The target was U2 small nuclear ribonucleoprotein A'.

Target sequence: MKLTVDLINDSITHINPLKDRELVLRNLKIPAIENLGGTKDLNDTIDFTNNDLRVLGNFPRLNRLKHLLLANNRISKIELGLGPVLPELETIVLTNNSIEELSDIEPLSSLNKLYHLVLLDNPVTKKEHYRLYVIYKLPTLRVLDYNKIKQKERDEAHTLFQSTDGQDNALAQSITDIKSATFEPGEGVPDS

Starting minibinder sequence: MKTLVDLLIEEVKEDKALAGEDGPPEELYDIALDFLKEDRRDDLDVTKEDLNFMGQGYAEQRRDELGLDYSDIEAIAFILVDAFEEVKAELAQ

Predicted complex (target, then binder):
């Protein structure tokens, strides 16, 4: 079913355990995120569980949105530029989606308040160094896959992926795939 | 010395003992206690939001095994968050 303003207006809202306002869009066969300006920026949580989403993106500016529940979709791509439009986003649940490569999570680094991430039941969890890479790449996280991130794990992630000068080492660079990010040769790009 | 999780376990046990007919079923308090006892207590600087998130995750991952519906999972989170609020209030005096 297309995500329309009428669908949003007819959908259930309730107060969750954190006393946050939650918009419920579960089990609606929604194929794409769109028209979320229709929420009027009144929701702290949007629950998209059990839909047909393929891309995490196409958000208007939503200053209140803190939590996105996206379990049981088909998301394989995360849009660049989520941080500027979702400045307060703290939680993303992507259980049982289609994220395949470690580099696919890099757009999440624009979210300056991302504290909670779930990637359980995505192909990416089977990649070598999965947990330490995500910890390294997303320094604001406190809990990954429902397990609190410990300081020892952060130290291990830095040892594994960061060179002594504080830059990404060869292993980290080999994982990071920014093919579409390079625009002009040499312009504003630091040397390797 | 008692950790934050030790204090939360004590609070949830007290809340369970005081639960009346209008409160959550006793088995949901037991699931909240199982979560708190299974989490490592080595690193206790969790926030209310962390506790809500991890508690719901614990229950969600066991939904079929424990026969939980969605309202049960939210009730478990309410139990944990209410206990957290009470413990923090007591520590602040």
């Amino acid at each position: 079913m297309k995500l329309t303003v009428d669908l949003i207006n007819d959908s259930i809202t309730h107060i969750n355990p954190l006393k946050d306002r939650e918009l419920v869009l579960r089990n609606l066969k929604i194929p794409a995120i769109e028209n979320l300006g229709g929420t009027k920026d009144l929701n702290d949580t949007i629950d998209f569980t059990n839909n047909d989403l393929r891309v995490l993106g196409n958000f208007p500016r939503l200053n209140r949105l803190k939590h996105l529940l996206l379990a049981n979709n088909r998301i394989s791509k995360i849009e660049l530029g989520l941080g500027p439009v979702l400045p307060e986003l703290e939680t993303i649940v992507l259980t049982n989606n289609s994220i395949e490569e470690l580099s696919d999570i890099e757009p999440l680094s624009s979210l300056n308040k991302l504290y909670h991430l779930v990637l359980l039941d995505n192909p990416v969890t089977k990649k070598e160094h999965y947990r330490l890479y995500v910890i390294y790449k997303l320094p604001t996280l406190r809990v990954l896959d429902y397990n609190k991130i410990k300081q020892k794990e952060r130290d291990e992630a830095h040892t594994l992926f960061q060179s002594t000068d504080g830059q990404d080492n060869a292993l980290a660079q080999s994982i990071t795939d920014i093919k579409s990010a390079t625009f002009e040769p040499g312009e504003g790009v630091p040397d390797s | 010395m008692k950790t934050l999780v030790d204090l939360l376990i004590e609070e949830v046990k007290e809340d369970k003992a005081l639960a009346g007919e209008d409160g959550p079923p006793e088995e949901l308090y037991d699931i909240a206690l199982d979560f708190l006892k299974e989490d490592r207590r080595d690193d206790l600087d969790v926030t209310k939001e962390d506790l809500n998130f991890m508690g719901q995750g614990y229950a969600e991952q066991r939904r079929d095994e424990l026969g939980l519906d969605y309202s049960d999972i939210e009730a478990i989170a309410f139990i944990l968050v209410d206990a957290f609020e009470e413990v923090k209030a007591e520590l602040a005096q």

Nothing was measured in the laboratory: all structures and effects on binding are computational predictions.

## Round 1: positions 48 and 57

The first replacements in the binder's third helix were lysine 48 to tyrosine and glycine 57 to lysine. Lys48 had rested against target Leu18, while Gly57 had grazed target Tyr146. Predicted affinity fell sharply, and the starting design remained the parent, the best design so far. No reliable binding pose emerged, so neither replacement could be singled out.

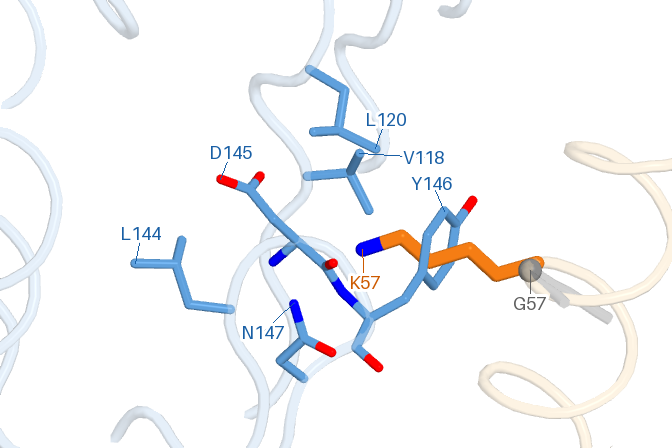
Glycine 57 to lysine, overlaid on the parent's pose near target Leu120 and Tyr146, with the old residue gray, the new orange and the target blue. Only one of the repeated predictions is pictured each time, with dashes for its possible hydrogen bonds; the text goes by what most predictions agree on, which may be fewer bonds.

## Round 2: positions 53 and 57

Phenylalanine 53 to leucine was paired with glycine 57 to lysine. Unlike the glycine, Phe53 had packed extensively, against target Thr91, His116, Val118, Val143 and Tyr146. The result was a large predicted loss, again without a dependable pose. Leucine may have underfilled the ring's site, although Lys57 was common to both rounds.

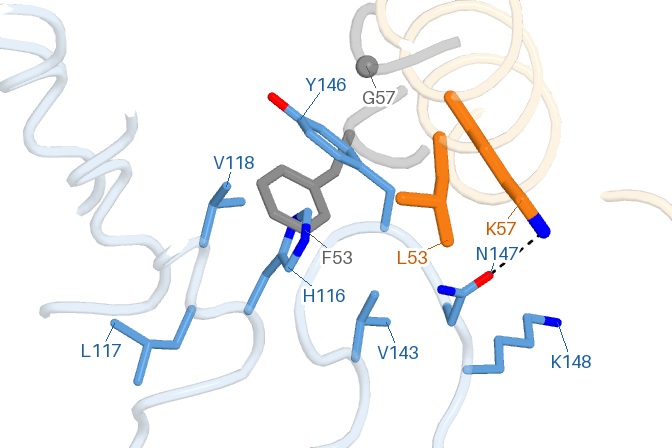
Phenylalanine 53 to leucine and glycine 57 to lysine, with target His116, Val118, Val143 and Tyr146.

## Round 3: positions 49 and 56

Glutamate 49 to histidine and glutamine 56 to lysine altered residues that had, respectively, packed on target Leu18 and brushed target Pro17. Predicted affinity was essentially unchanged, and the parent was kept. His49 still met Leu18, whereas Lys56 made no lasting contact. The binder's Tyr70 and Glu74 lost their hydrogen bonds to target Arg26 and His14, suggesting that these bonds were dispensable.

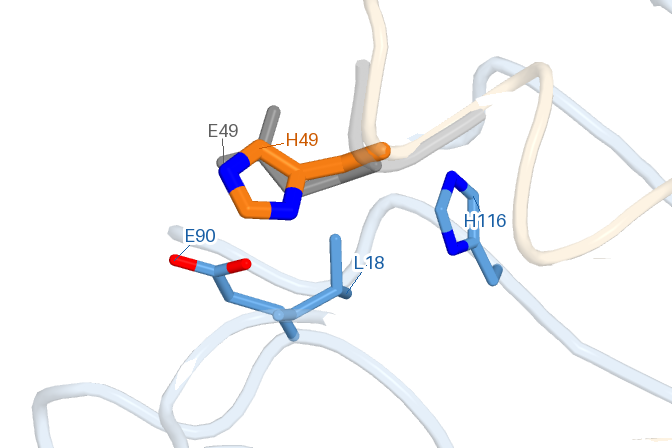
Glutamate 49 to histidine, with target Leu18, Glu90 and His116.

## Round 4: positions 53 and 54

Phenylalanine 53 to tyrosine and methionine 54 to valine changed neighbors that had both contacted target Val143. The pair was computed to be strongly unfavorable, and the binder could not be placed with certainty. Burying a hydroxyl may have been costly, or the short, branched valine may have suited the helix and its contact less well than methionine.

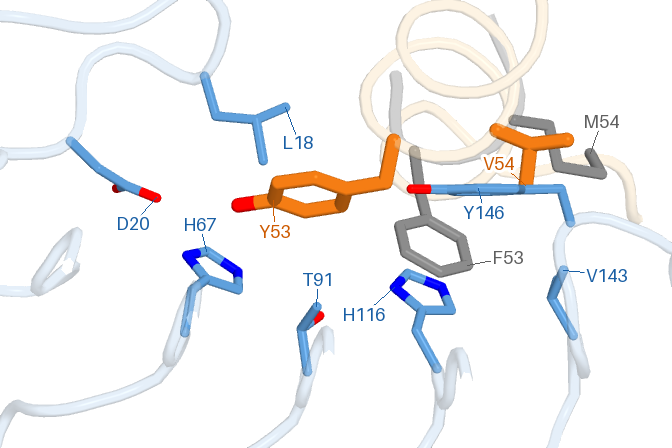
Phenylalanine 53 to tyrosine and methionine 54 to valine, overlaid on the parent's pose near target Thr91, His116 and Val143.

## Round 5: positions 53 and 57

Phenylalanine 53 to alanine was combined with glycine 57 to tryptophan, at positions that had both reached target Tyr146. The variant was far inferior by the score and had no trustworthy pose. Every substitution of Phe53 had now ended this way, which suggested an anchoring role, although none had been made alone.

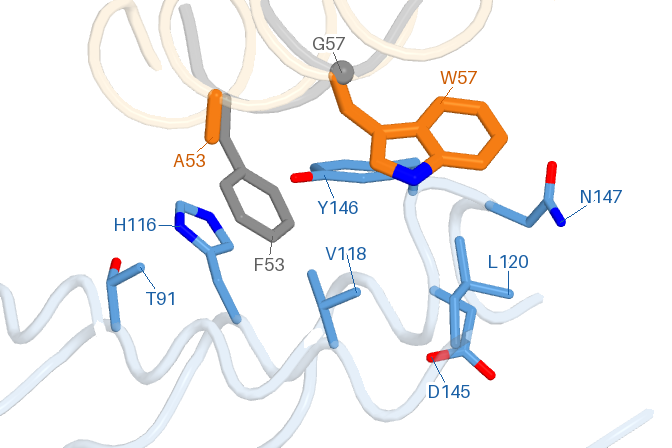
Phenylalanine 53 to alanine and glycine 57 to tryptophan, overlaid on the parent's pose near target His116, Val118 and Tyr146.

## Round 6: positions 54 and 70

The replacements were methionine 54 to phenylalanine and tyrosine 70 to alanine. Met54 had touched target Val143, and Tyr70 had packed against and hydrogen-bonded to target Arg26. A predicted loss followed. Phe54 reached both Val143 and Tyr146 of the target, while Ala70 hardly met Arg26. The rigid ring may have fitted less comfortably than flexible methionine, but the two effects were not separated.

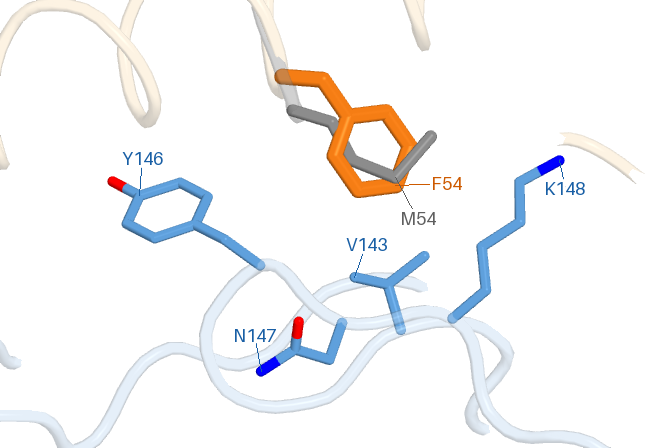
Methionine 54 to phenylalanine, with target Val143, Tyr146 and Lys148.

## Round 7: positions 48 and 61

Lysine 48 to leucine accompanied glutamine 61 to glutamate. Lys48 had lain against target Leu18, and Gln61 had skimmed target Leu120 and Tyr146. Predicted affinity fell. The new residues kept those contacts, and the binder's Tyr70 switched its hydrogen bond from target Arg26 to Glu22. These small differences offered no clear explanation.

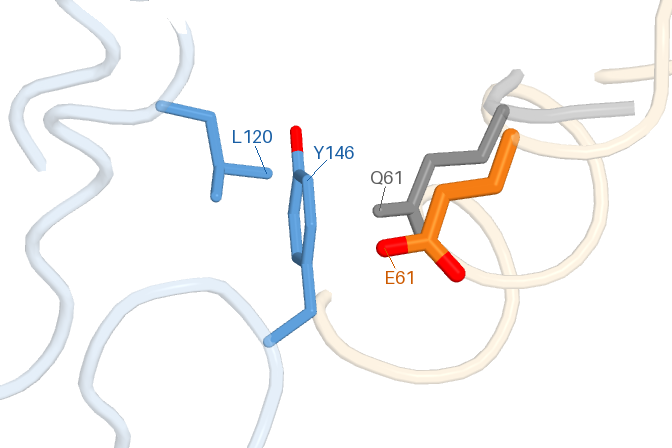
Glutamine 61 to glutamate, with target Leu120 and Tyr146.

## Round 8: positions 22 and 57

Aspartate 22 to glycine altered a binder loop with no persistent target contact, and glycine 57 to tyrosine altered the position grazing target Tyr146. The pair gave a predicted gain and became the parent. Gly22 stayed clear of the interface, while Tyr57 packed against target Leu120 and Tyr146. The binder's Phe53 exchanged target His116, Val118 and Val143 for Leu18. The tyrosine ring probably covered nonpolar surface that glycine had left open, though a contribution from the loop could not be excluded.

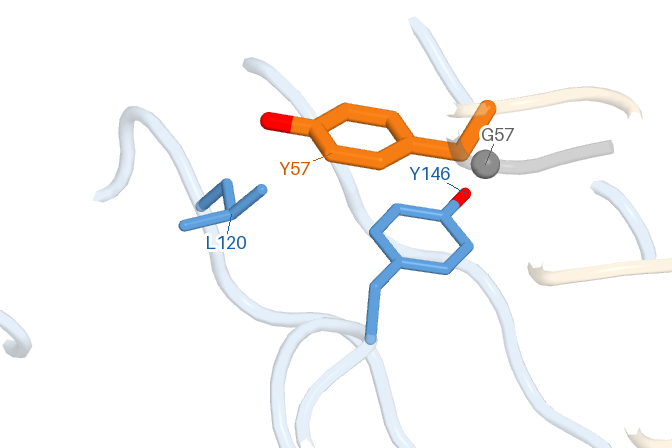
Glycine 57 to tyrosine, with target Leu120 and Tyr146.

## Round 9: positions 43 and 57

Aspartate 43 to glutamate was made with tyrosine 57 to methionine. In this parent, Asp43 had only brushed target Lys148, and Tyr57 had sat on target Leu120 and Tyr146. Predicted affinity dropped steeply. The binder shifted, bringing Met57 onto target Ala71 and Thr95. Glu43 made no stable contact, and binder Asp82 lost its salt bridge to target Lys19. A flexible chain may have been unable to hold the site of the flat ring.

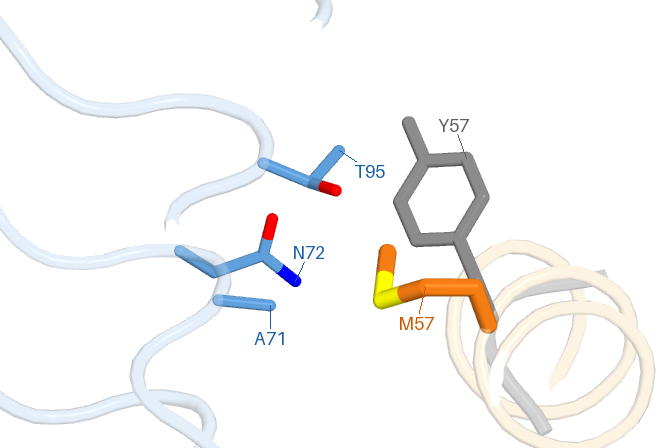
Tyrosine 57 to methionine, with the parent overlaid on the new pose near target Ala71 and Thr95.

## Round 10: positions 52 and 57

Asparagine 52 to phenylalanine and tyrosine 57 to isoleucine replaced residues packed on target Leu18 and on target Leu120 and Tyr146, respectively. This combination was computed to be highly unfavorable. In a displaced pose, Phe52 spread over target Asn16, Pro17 and Leu18, and Ile57 moved to target Ala71 and Thr95. The resemblance to the methionine variant suggested that hydrophobicity alone was insufficient at position 57.

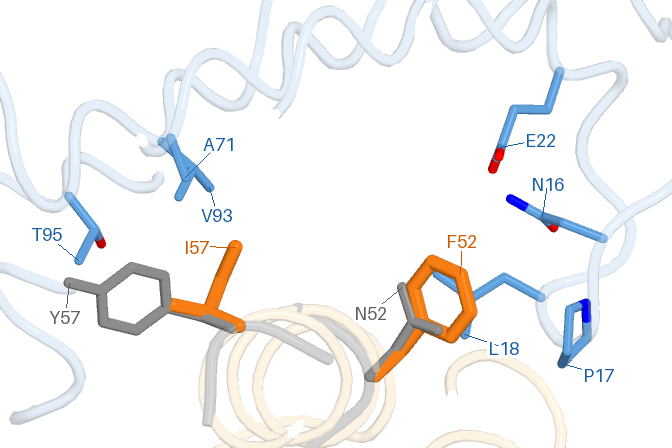
Asparagine 52 to phenylalanine and tyrosine 57 to isoleucine, with the parent overlaid on the new pose near target Pro17, Leu18, Ala71 and Thr95.

## Round 11: positions 52 and 85

Asparagine 52 to serine and glutamate 85 to aspartate shortened side chains that had, respectively, contacted target Leu18 and grazed target Lys19. There was a large predicted loss. Ser52 still touched Leu18, and Asp85 had no consistent partner, changes too modest to account readily for the result.

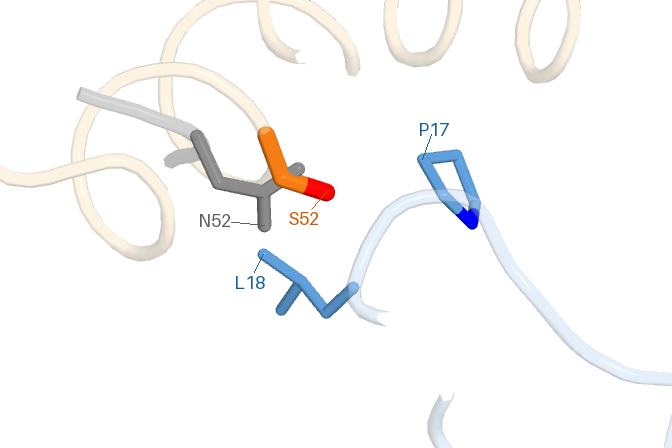
Asparagine 52 to serine, with target Pro17 and Leu18.

## Round 12: positions 37 and 78

The replacements were lysine 37 to leucine, at a position without regular target contact, and phenylalanine 78 to serine, whose ring had packed on target Asn16 and Pro17. Predicted affinity rose, and both were carried into the new parent. Leu37 remained off the interface, Ser78 only skimmed Pro17, and binder Arg41 no longer lay near the like-charged target Lys150. Relief of crowding or of repulsion may have helped, but neither replacement could be credited alone.

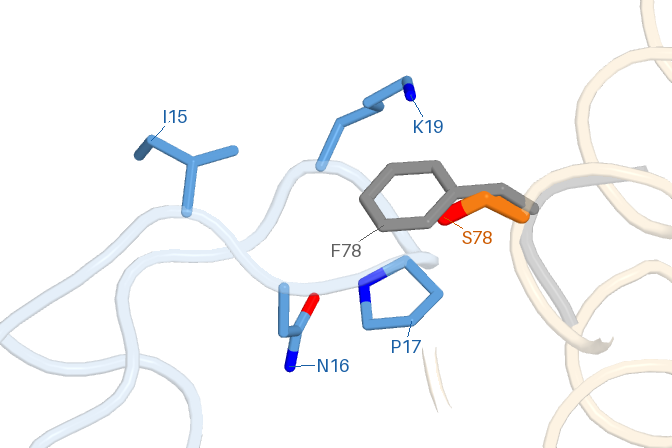
Phenylalanine 78 to serine, with target Asn16 and Pro17.

## Round 13: positions 49 and 74

Glutamate 49 to isoleucine and glutamate 74 to phenylalanine removed acids that had packed on target Leu18 and Pro17 while lying near target Glu90 and Glu22, respectively. By the score, the variant was markedly inferior. Ile49 contacted target Leu18 and His67, and Phe74 covered target His14, Asn16 and Pro17. However, the pose moved, and binder Asp50 lost its salt bridge to target Lys148. Any relief of repulsion was apparently outweighed by the rearrangement.

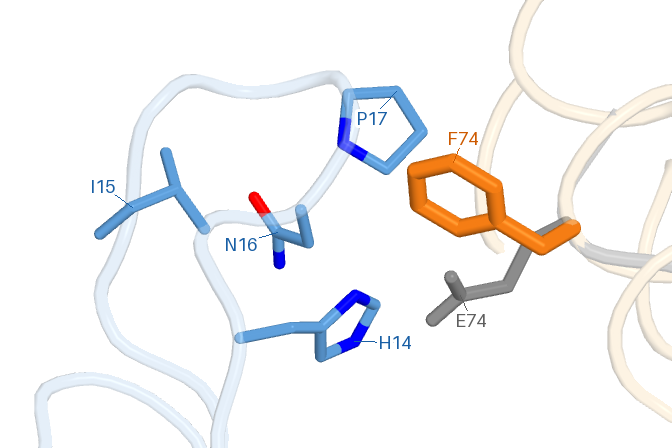
Glutamate 74 to phenylalanine, with the parent overlaid on the new pose near target His14, Asn16 and Pro17.

## Round 14: position 52

Asparagine 52 to histidine, beside target Leu18, was the sole replacement. It produced a large predicted loss. His52 reached target Pro17 as well as Leu18, but the binder shifted, separating its Met54 from target Val143 and its Asp82 from target Lys19. Since phenylalanine and serine had also appeared in losing variants, this site may require asparagine's particular size and polarity.

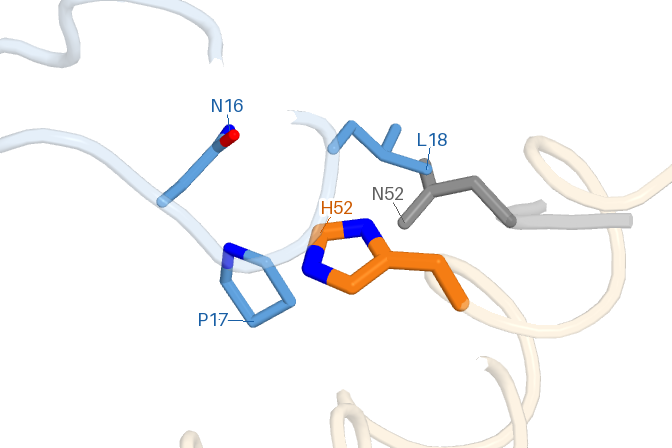
Asparagine 52 to histidine, with target Asn16, Pro17 and Leu18.

## Round 15: positions 52 and 74

Asparagine 52 to histidine was next joined by glutamate 74 to phenylalanine, replacing contacts with target Leu18 and Pro17, respectively. Predicted affinity again fell far below the parent's. Both rings met Pro17 in a shifted pose that lacked the salt bridge from binder Asp50 to target Lys148. The additional packing of Phe74 evidently did not rescue His52.

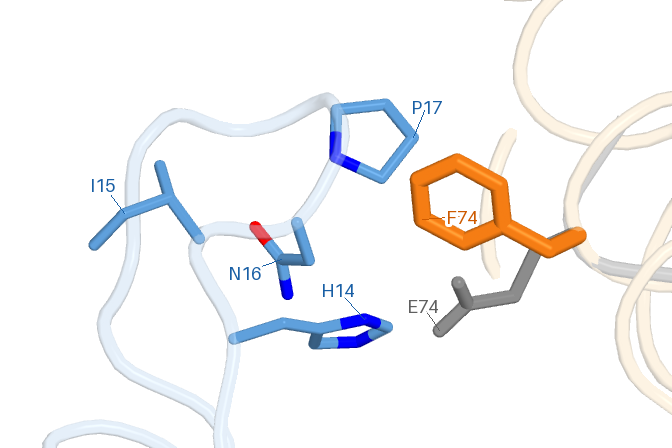
Glutamate 74 to phenylalanine, with the parent overlaid on the new pose near target His14, Ile15, Asn16 and Pro17.

## Round 16: position 70

Tyrosine 70 to threonine removed a ring that had leaned on target Arg26. This single replacement was computed to be favorable and entered the parent. Thr70 made no sustained target contact, so the ring had been unnecessary, and a smaller residue may have let the binder settle more easily. In hindsight, this pointed to Phe54 as the likelier liability in round 6, although Ala70 had been tried in a different parent.

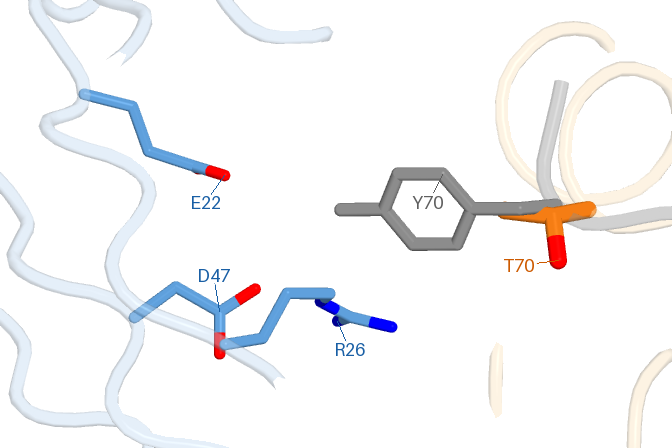
Tyrosine 70 to threonine, with target Glu22, Arg26 and Asp47.

## Round 17: positions 74 and 84

Glutamate 74 to phenylalanine was paired with phenylalanine 84 to tyrosine. Glu74 had touched target Pro17, whereas Phe84 had no lasting partner on the target. The outcome was a substantial predicted loss. Phe74 packed on target His14 and Pro17, and Tyr84 stayed off the interface. As the pose changed, target Lys148 lost its salt bridge to binder Asp43 and its backbone hydrogen bond with binder Asp45, which plausibly contributed.

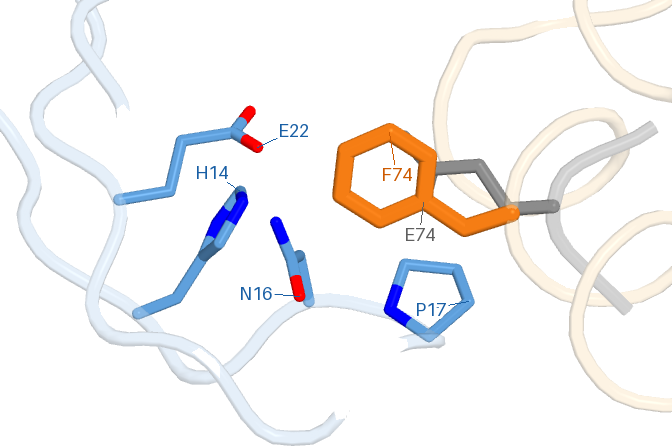
Glutamate 74 to phenylalanine, with target His14, Asn16, Pro17 and Glu22.

## Round 18: positions 71 and 74

Serine 71 to glutamate, at a position not stably touching the target, accompanied glutamate 74 to phenylalanine beside target Pro17. The pair was far inferior by the score. Glu71 found no partner, Phe74 moved to target His14 and Val24, and the same bonds to target Lys148 disappeared. Phe74 was never tried alone, but every variant carrying it shifted, suggesting that the ring pulled or pushed the binder out of place.

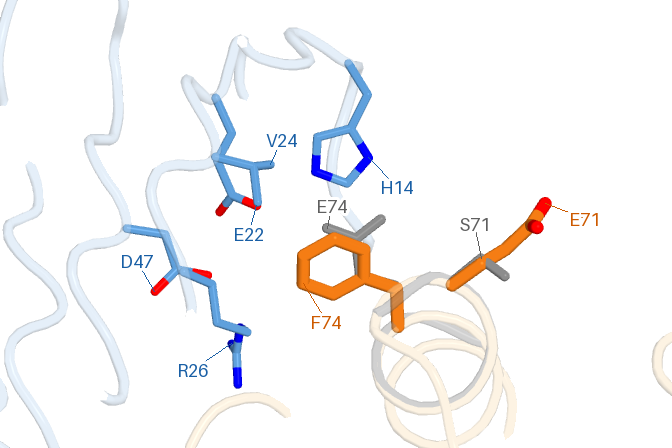
Serine 71 to glutamate and glutamate 74 to phenylalanine, with the parent overlaid on the new pose near target His14, Val24 and Arg26.

## The final design and the target's preferences

The best design overall came from round 16 and carried aspartate 22 to glycine, lysine 37 to leucine, glycine 57 to tyrosine, tyrosine 70 to threonine and phenylalanine 78 to serine. Its interface was modelled with confidence, and its predicted affinity was far above that of the starting design.

Final sequence: MKTLVDLLIEEVKEDKALAGEGGPPEELYDIALDFLLEDRRDDLDVTKEDLNFMGQYYAEQRRDELGLDTSDIEAIASILVDAFEEVKAELAQ

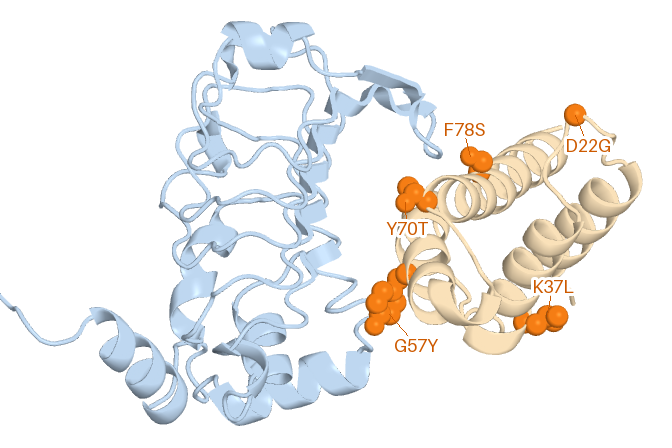
The final complex, with the target pale blue, the binder pale orange and the side chains that differ from the start as orange spheres.

The predictions favored an interface centered on the binder's third helix. It had phenylalanine at 53 against target Leu18, His67 and Thr91, flexible methionine at 54 against target Val143, Tyr146 and Lys148, and tyrosine at 57 over target Leu120 and Tyr146. Target Leu18 was also surrounded by binder Lys48, Glu49, Asn52 and Val81, with the small polar amide at 52 appearing especially hard to replace.

Acidic side chains complemented the target's lysines. Binder Asp43 and Asp50 formed salt bridges with target Lys148, Asp50 also hydrogen-bonded to target His116, and Asp82 paired with target Lys19. In the fourth helix, the predictions favored modest packing by Glu74 and Ala77 on target Pro17, with small polar residues at 70 and, less certainly, 78.

They argued against rings at 52 and 74, aliphatic side chains or lysine at 57, and any tested substitute for Phe53, although most of this evidence came from paired replacements. Added bulk near target Pro17 repeatedly made new local contacts, but it came with a displaced binder and lower predicted affinity.